# Side-chain substitutions in a minibinder against a CopY family regulator

The target was a bacterial CopY family transcriptional regulator.

Target sequence: MPRPAEPSLSRRERQILDAVYALGRASAVQVMAQLHDSPSKAAVRTFLRILEEKGHLVHEEEGRTYVYRASRPRERAGSGALRRVLDVFFGGSLEQAVAAHLGESGNDLDEAELKRVAGLIQQARRAKKERRS

Starting binder sequence: MNEVERLLEEAKKEKDIEKKLDLLSKALDAAIDEKSKLKAAGNPKIEAVEGLFNQVREYGAKALDEKDPELNAKYAEGFASLYRRFRAIINQ

Structure prediction before any mutation:
């Protein structure tokens, strides 16, 4: 079954969205400063509106200025990418992906990091038991 | 004449490309506001014009980002023509 195509972004729209991701939160002036060949301030503001209409951004008012941020945090976008990697390359198996990563030369986690990861796994196990109650 | 049409007419007469780009930006912004208000109000024709308005937005976005006067005029004319078609359908 074909998936619906994601909403298409023009080259300029992608540049501006990427600038907002890089800045975290951005006014039109801050976006302009990030772009190599920026449109006018009015045009950048309109592109930010277009991106908001397409569901990529939300805004807040700070004084008399709109400040934009991604409607989907970068962390959530990363989670979707991880799911795709697991599905495509590891048969949906986190175990296989972790085993492959830990088996790579030069990818040693230090002991504290291993302990933190183990703790996250234990939290997930406990959360699963609690949901069944 | 509504605000979008006024801005588009003003842009058509403007000889300074930077001022024209600003007018086109304001026109597209106003058109987006108009479409959003019609959708929020539950206008029964809004679903029928979503595709047409996507074209309005695409031509408007090209127009406000094009400094070559001949290409700008082409995109701006397309924007204006598509916007008038949108208005005609909404006003039926």
């Amino acid at each position: 079954m074909p998936r619906p195509a994601e909403p298409s972004l023009s080259r300029r729209e992608r540049q501006i969205l990427d600038a907002v991701y890089a800045l975290g939160r951005a006014s039109a002036v801050q976006v302009m400063a990030q772009l190599h060949d920026s449109p006018s301030k009015a045009a950048v503001r309109t592109f930010l509106r277009i991106l908001e209409e397409k569901g990529h951004l939300v805004h807040e008012e700070e004084g008399r200025t709109y400040v934009y941020r991604a409607s989907r945090p970068r962390e959530r976008a990363g989670s979707g990418a991880l799911r795709r990697v697991l599905d495509v390359f590891f048969g949906g198996s986190l175990e296989q992906a972790v085993a492959a990563h830990l088996g790579e030369s030069g990818n040693d986690l230090d002991e504290a990091e291993l302990k933190r990861v183990a703790g996250l796994i234990q939290q997930a196990r406990r959360a699963k038991k609690e949901r069944r109650s | 004449m509504n605000e979008v049409e006024r801005l588009l007419e003003e842009a058509k007469k403007e000889k300074d490309i930077e001022k024209k780009l600003d007018l086109l930006s304001k026109a597209l912004d106003a058109a987006i506001d108009e479409k959003s208000k019609l959708k929020a109000a539950g206008n029964p024709k809004i679903e029928a014009v979503e595709g047409l308005f996507n074209q309005v937005r695409e031509y408007g976005a090209k127009a406000l980002d094009e400094k070559d006067p001949e290409l700008n005029a082409k995109y701006a004319e397309g924007f204006a023509s598509l916007y008038r078609r949108f208005r005609a359908i909404i006003n039926q």

All structures and effects on binding described here were predicted by a model, and none was measured at the bench.

## The helix 3 face and the ends of the helix 2 patch

The first mutant changed binder Ala61 to Arg and Leu64 to Phe, both in helix 3, and ranked level with the starting design. Ala61 had rested against target Phe47, whereas arginine also reached Ser10, Glu13 and Ile50. Phenylalanine kept the leucine's contacts with target Ala43, Thr46 and Phe47 and added Ile50. Losses elsewhere, including the salt bridge from binder Asp65 to target Arg12, may have offset these gains. Neither substitution was kept.

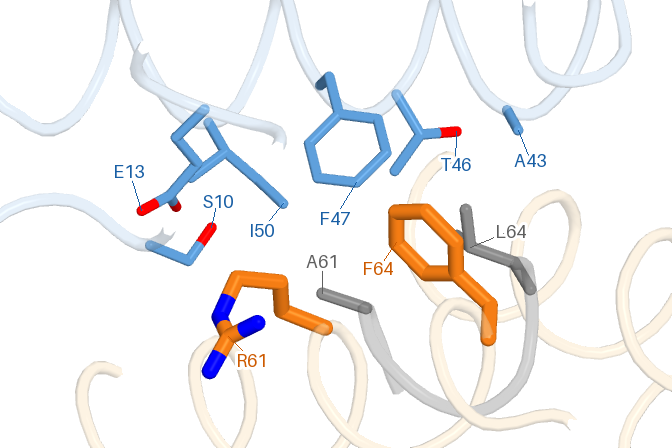
Binder Ala61 to Arg and Leu64 to Phe (old side chains gray, new orange), with target residues including Glu13, Phe47 and Ile50 in blue. Only one of the repeated predictions is pictured each time, with dashes for its possible hydrogen bonds; some don't hold up in repeat predictions, and the text doesn't count them.

Ser36 to Arg, in binder helix 2, ranked better and became the running best. Serine had lacked a stable partner, but arginine formed salt bridges with target Glu52 and Glu53, and binder Ile32 settled against Glu53. Reaching this acidic pair apparently outweighed both the nearby positive charge of target Arg49 and the loss of binder Arg57's bridge to Glu53.

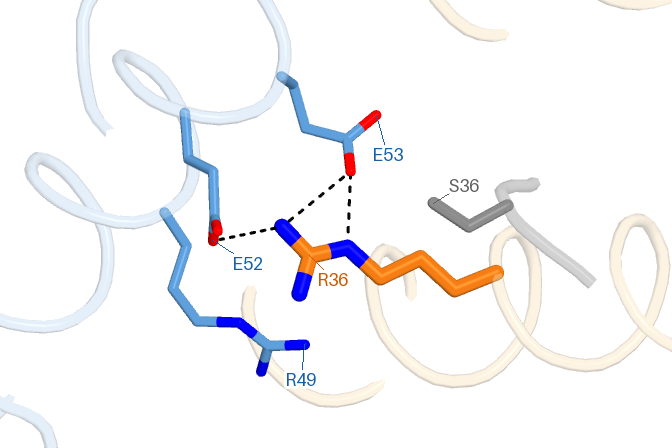
Binder Ser36 to Arg, with target Arg49, Glu52 and Glu53.

Changing binder Asp22 to Glu left the ranking essentially unchanged and was not retained. The aspartate, earlier in helix 2, only grazed target Ser40 and Ala42, and the longer acid merely brushed Ser40.

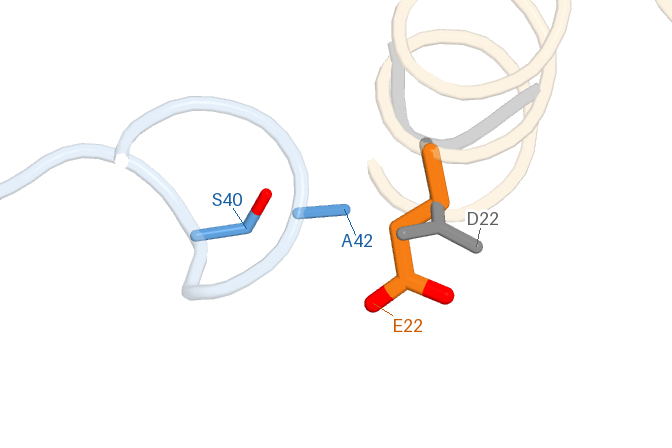
Binder Asp22 to Glu, beside target Ser40 and Ala42.

Binder Ser25 to Tyr was predicted to impair binding severely. This helix 2 serine had lain against target Ala43 and made a backbone hydrogen bond with Thr46. The mutant could not be placed reliably on the target, perhaps because an aromatic ring did not fit where the helices came so close.

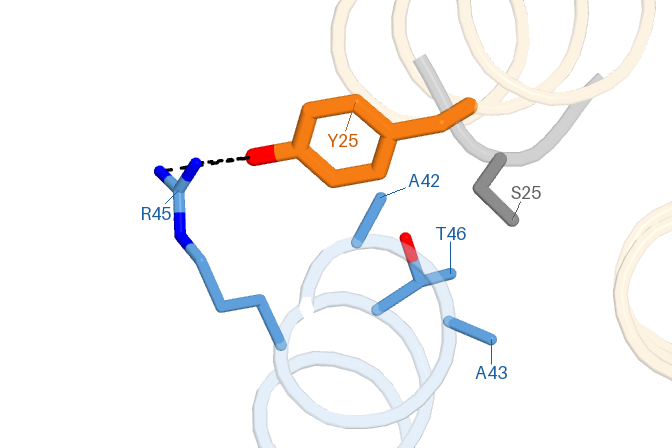
Binder Ser25 to Tyr, with target Ala42, Ala43, Arg45 and Thr46.

## Salt bridges and the positions between them

A mutant combining binder Asp33 to Glu and Asp65 to Glu ranked far worse than the running best. Glu33, in helix 2, preserved the salt bridge to target Arg49. Glu65 still touched target Arg12 and Phe47 and gained a hydrogen bond to Ser10, but no longer formed the Arg12 salt bridge. Binder Arg36 also lost its bridge to target Glu53. Since charge was conserved, side-chain length probably mattered, although neither substitution was tested alone.

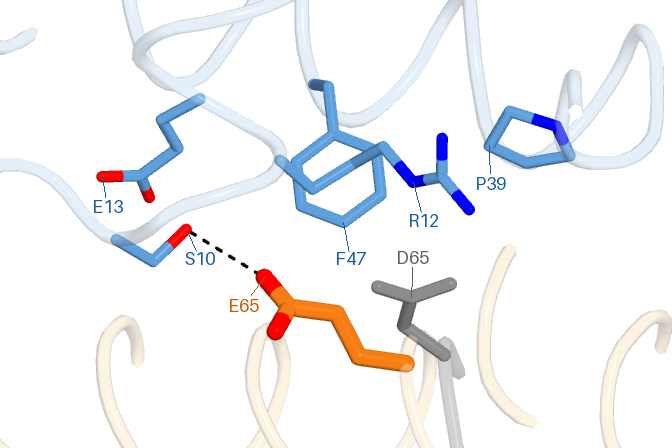
Binder Asp65 to Glu, with target Ser10, Arg12 and Phe47.

Binder Asp33 to Gln together with Arg36 to Tyr ranked worse. Glutamine lay against target Arg49 and tyrosine against Glu53, but these neutral side chains could not reproduce the former salt bridges. Binder Arg57 regained its bridge to target Glu53, evidently without making up the difference.

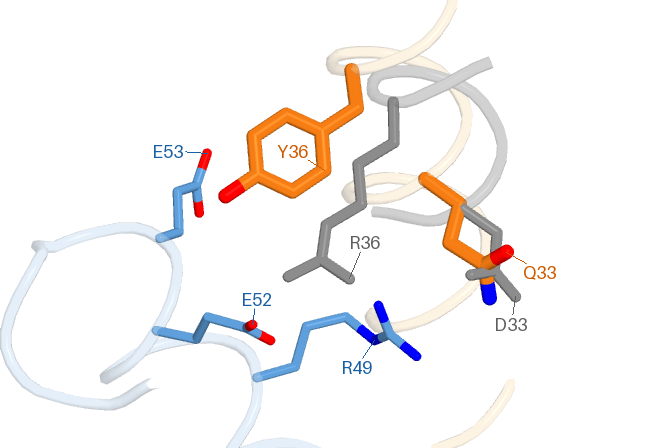
Binder Asp33 to Gln and Arg36 to Tyr, with target Arg49, Glu52 and Glu53.

With binder Ser25 changed to Leu, the design ranked far worse. The serine's contacts with target Ala43 and Thr46 gave way to an uncertain binding arrangement, suggesting that leucine, like tyrosine, was poorly shaped for this spot.

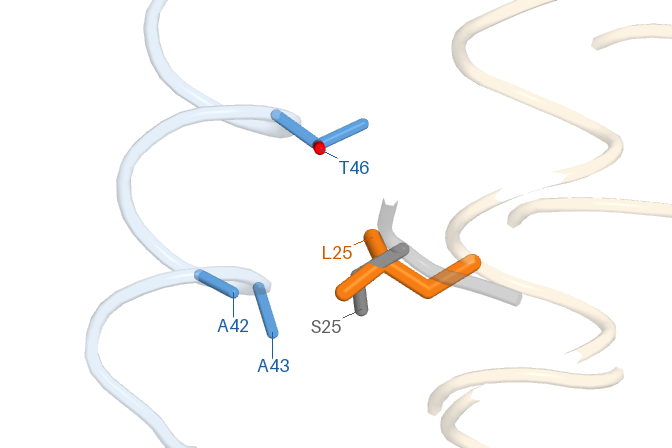
Binder Ser25 to Leu, near target Ala42, Ala43 and Thr46.

Pairing binder Arg36 to Thr with Asp65 to Ala greatly impaired predicted binding. The substitutions removed the charges that had engaged target Glu52 and Glu53 at one end of the site and Arg12 at the other. No dependable complex emerged, and the cost could not be divided between them.

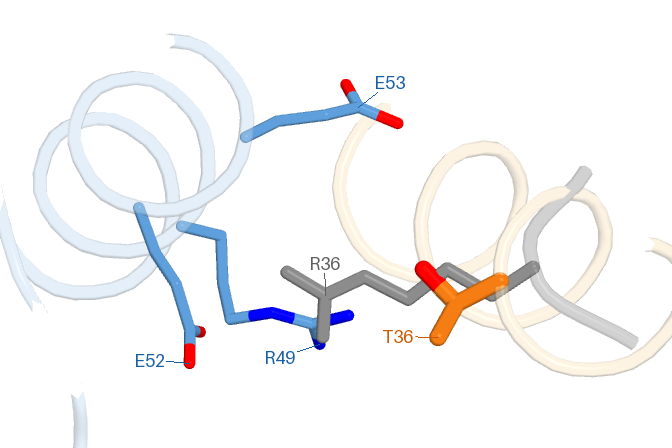
Binder Arg36 to Thr, with target Arg49, Glu52 and Glu53.

## The surface around target Thr46 and Ile50

Binder Ala61 to His also ranked far worse. Alanine had only skimmed target Glu13, Phe47 and Ile50, and with histidine the model found no convincing placement. A rigid ring may have been harder to accommodate than the flexible arginine tolerated earlier alongside binder Phe64.

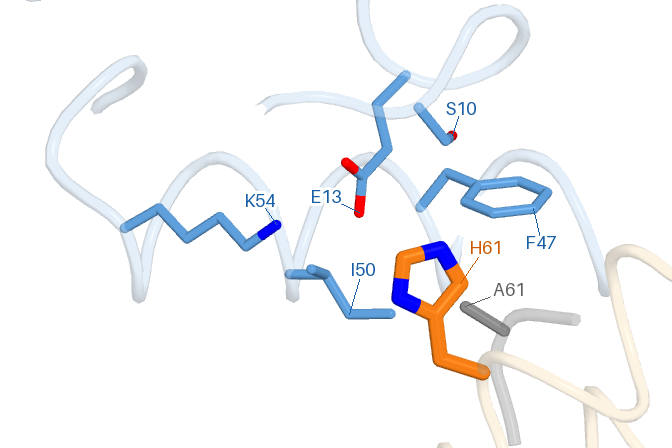
Binder Ala61 to His, with target Glu13, Phe47 and Ile50.

Arg57 to Met, in binder helix 3, was predicted to improve binding and joined Arg36 in the running best. Methionine lay against target Ile50 and Glu53 as arginine had, while binder Arg36 gained packing against Glu53. An uncharged, flexible chain plausibly suited the hydrophobic Ile50 better. The gain came although binder Glu58 lost a salt bridge to target Lys54 and binder Asp65 lost contact with target Phe47.

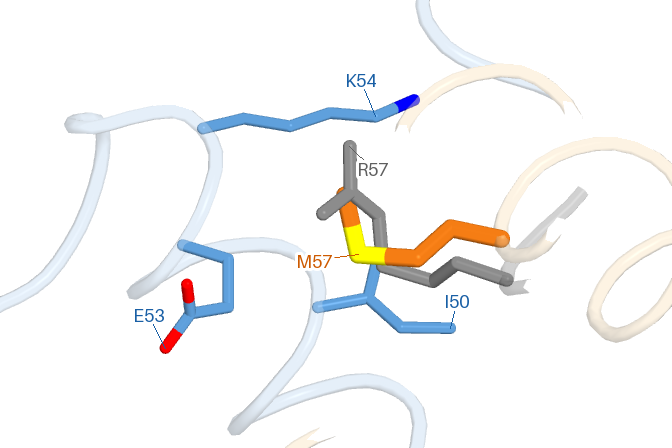
Binder Arg57 to Met, with target Ile50, Glu53 and Lys54.

The mutant carrying binder Ile32 to Asp ranked far worse than this new running best. From helix 2, isoleucine had leaned on target Arg49 and Glu53. The binder now docked differently, with aspartate touching target Ala42 and forming a salt bridge with Arg45. The nonpolar side chain had probably helped to hold the helices in register.

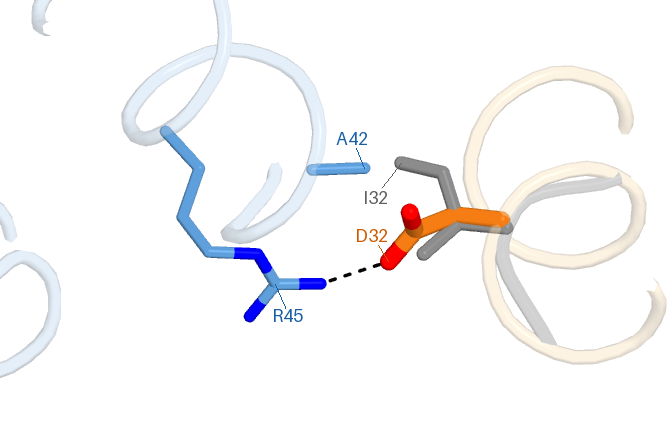
Binder Ile32 to Asp, with the earlier binder superimposed on the new pose near target Ala42 and Arg45.

Binder Asp29 to Pro ranked worse. Proline stayed against target Thr46 but gave up the aspartate's hydrogen bonds to Thr46 and Arg49 and its salt bridge to Arg49. Binder Ser25 also lost hydrogen bonds to target Ala42 and Thr46, consistent with proline distorting helix 2 locally.

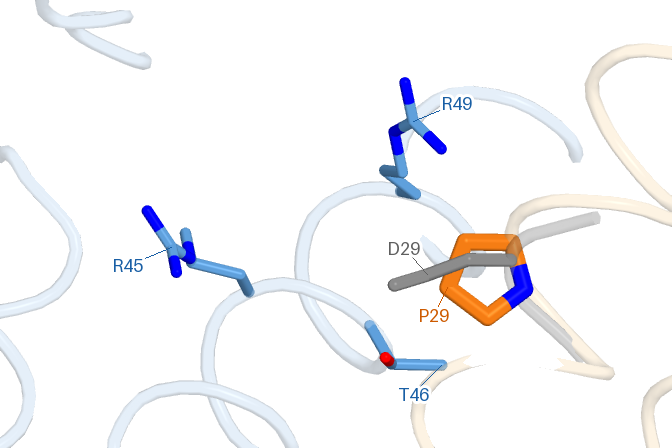
Binder Asp29 to Pro, with target Arg45, Thr46 and Arg49.

Predicted binding hardly moved when binder Asp22 was changed to Met. A marginal contact with target Ala42 disappeared, and methionine found no lasting partner. As with glutamate, the position seemed too peripheral to matter, and aspartate remained.

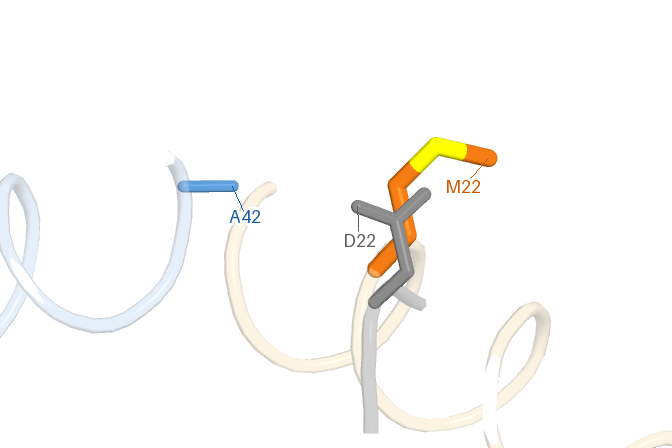
Binder Asp22 to Met, beside target Ala42.

Leu28 to Glu, in binder helix 2, ranked far worse. Leucine had covered target Thr46 and Ile50, whereas the mutant gave no trustworthy complex. Burying a carboxylate against this largely nonpolar surface would probably strip away its water without supplying a countercharge.

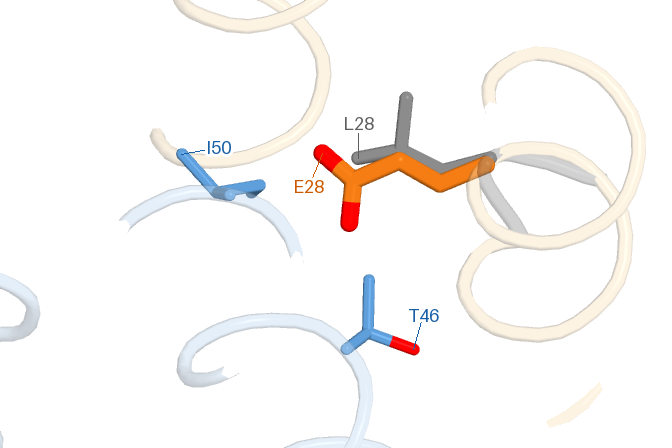
Binder Leu28 to Glu, with the mutant superimposed on the earlier pose near target Thr46 and Ile50.

## The charged flanks and the surface from target Ala42 to Phe47

Changing binder Arg36 to Asp was predicted to impair binding. Aspartate formed a salt bridge with target Arg49, but surrendered those with Glu52 and Glu53 and brought its negative charge close to Glu53. Complementing the acidic pair therefore appeared more valuable at this position.

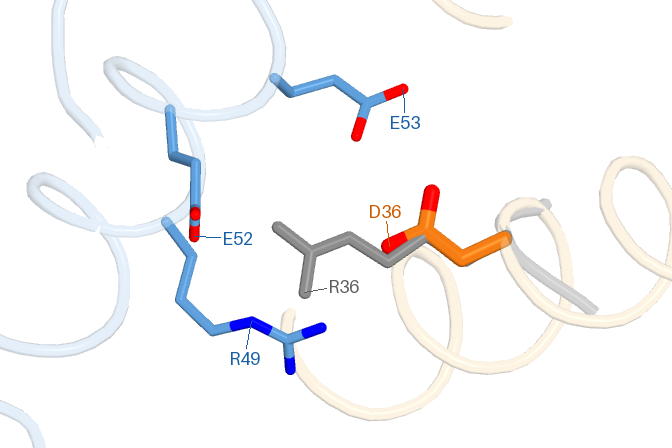
Binder Arg36 to Asp, with target Arg49, Glu52 and Glu53.

Binder Ser25 to Ile combined with Ala61 to Gly ranked better, and both substitutions entered the running best. Isoleucine exchanged the serine's hydrogen bonds to target Thr46 and the Ala42 backbone for packing against Ala42 and Ala43. Glycine made only glancing contact with target Phe47 and Ile50, much as alanine had, while binder Leu64 and Asp65 regained contact with target Ala43 and Phe47, respectively. Isoleucine, which branches close to the backbone, may have fitted where leucine and tyrosine did not, or glycine may have let the helices settle to accommodate it. No mutant separated these possibilities.

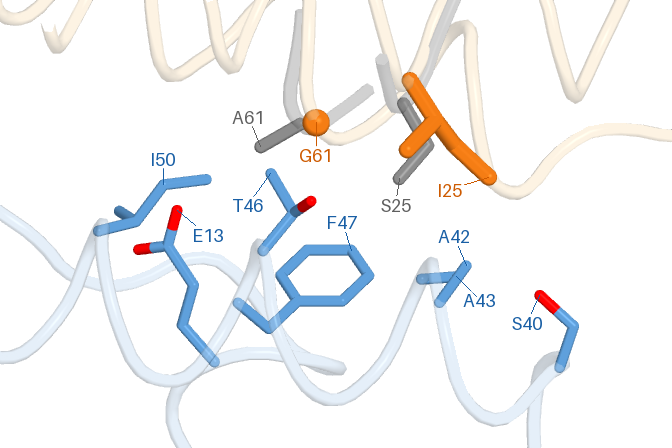
Binder Ser25 to Ile and Ala61 to Gly, with target Ala42, Ala43, Thr46, Phe47 and Ile50.

On that background, binder Asp65 to Tyr ranked worse. The ring lay against target Arg12 and Phe47, but the salt bridge to Arg12 was gone, suggesting that aromatic packing was an inadequate replacement for charge pairing.

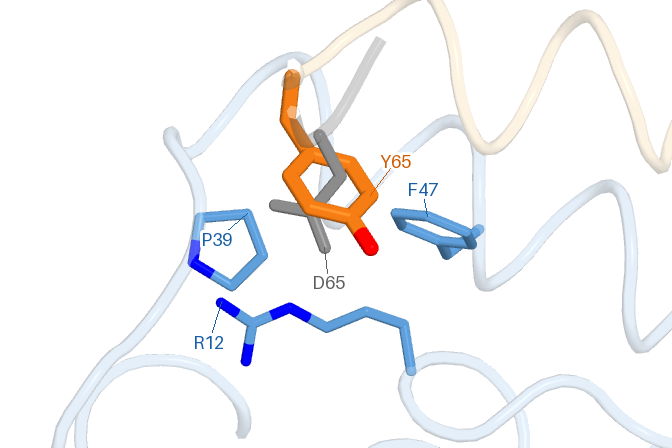
Binder Asp65 to Tyr, with target Arg12, Pro39 and Phe47.

Binder Leu64 to Met made no appreciable difference to the ranking, and leucine was kept. Both side chains contacted target Ala43, Thr46 and Phe47, so this patch seemed to accept more than one hydrophobic shape.

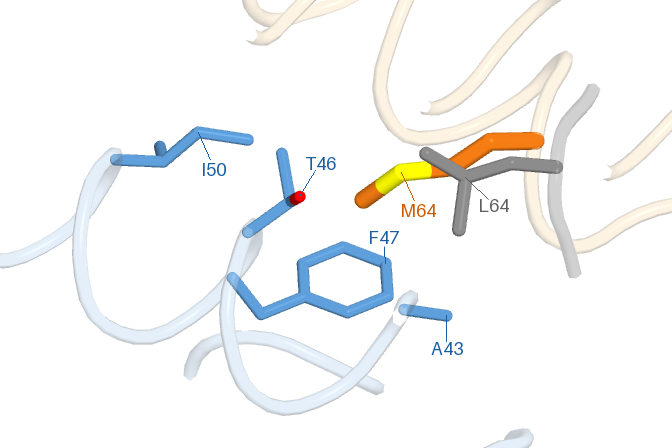
Binder Leu64 to Met, with target Ala43, Thr46, Phe47 and Ile50.

The combination of binder Asp33 to Asn and Gly61 to Arg ranked far worse. Asparagine reduced the salt bridge with target Arg49 to a hydrogen bond. Arginine reached well beyond glycine, hydrogen bonding to target Ser10 and lying against Glu13, Phe47 and Ile50, but binder Leu64 and Asp65 lost their recovered contacts with target Ala43 and Phe47. The arginine may have propped helix 3 away, although either substitution could have caused the decline.

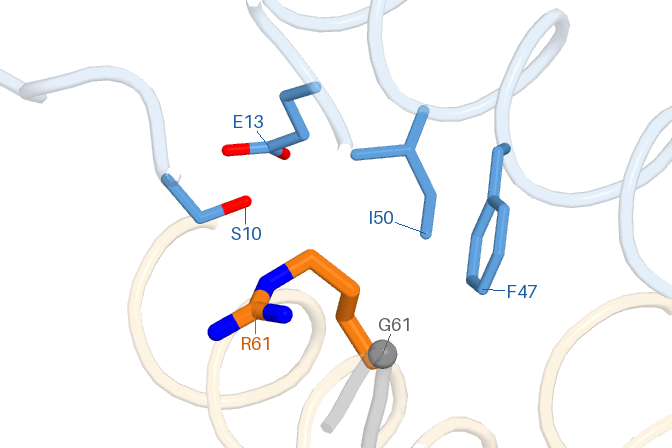
Binder Gly61 to Arg, with target Ser10, Glu13, Phe47 and Ile50.

## The interface as a whole

The best design overall carried Ser25 to Ile, Ser36 to Arg, Arg57 to Met and Ala61 to Gly. It ranked far better than the starting binder, and its interface was predicted with confidence.

Final binder sequence: MNEVERLLEEAKKEKDIEKKLDLLIKALDAAIDEKRKLKAAGNPKIEAVEGLFNQVMEYGGKALDEKDPELNAKYAEGFASLYRRFRAIINQ

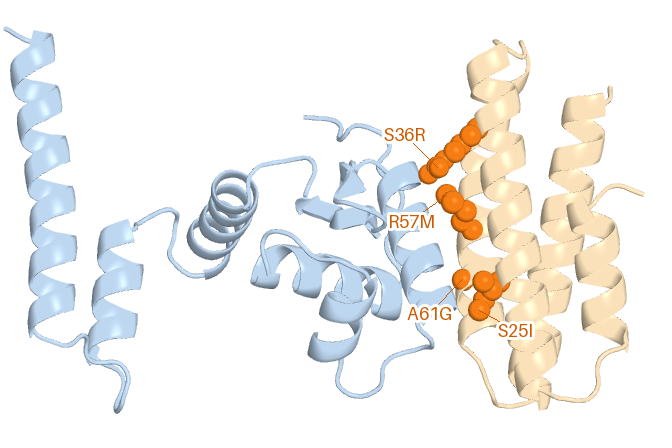
The final complex, with the target in pale blue, the binder in pale orange and side chains differing from the start as orange spheres.

The predictions favored a nonpolar center laid along the target helix. Binder Leu28 covered target Thr46 and Ile50, binder Ile32 met target Arg49 and Glu53, and binder Met57 met target Ile50, Glu53 and Lys54. Leucine or methionine at binder position 64 suited target Ala43, Thr46 and Phe47. Binder Ile25, against target Ala42 and Ala43, was favored in combination with Gly61.

Around this center, the predictions favored complementary charges: aspartates at binder positions 29 and 33 for target Arg49, aspartate at 65 for target Arg12, lysine at 35 for target Glu53, and arginine at 36 for target Glu52 and Glu53. Binder position 22 appeared to matter little.

They disfavored acids at binder positions 28, 32 and 36, proline at 29, tyrosine or leucine at 25, histidine at 61 and tyrosine at 65. Every mutant that lengthened or neutralized binder Asp33 or Asp65 ranked worse, though most carried a second substitution. In those mutants, newly modelled contacts never made up for the salt bridges that were lost.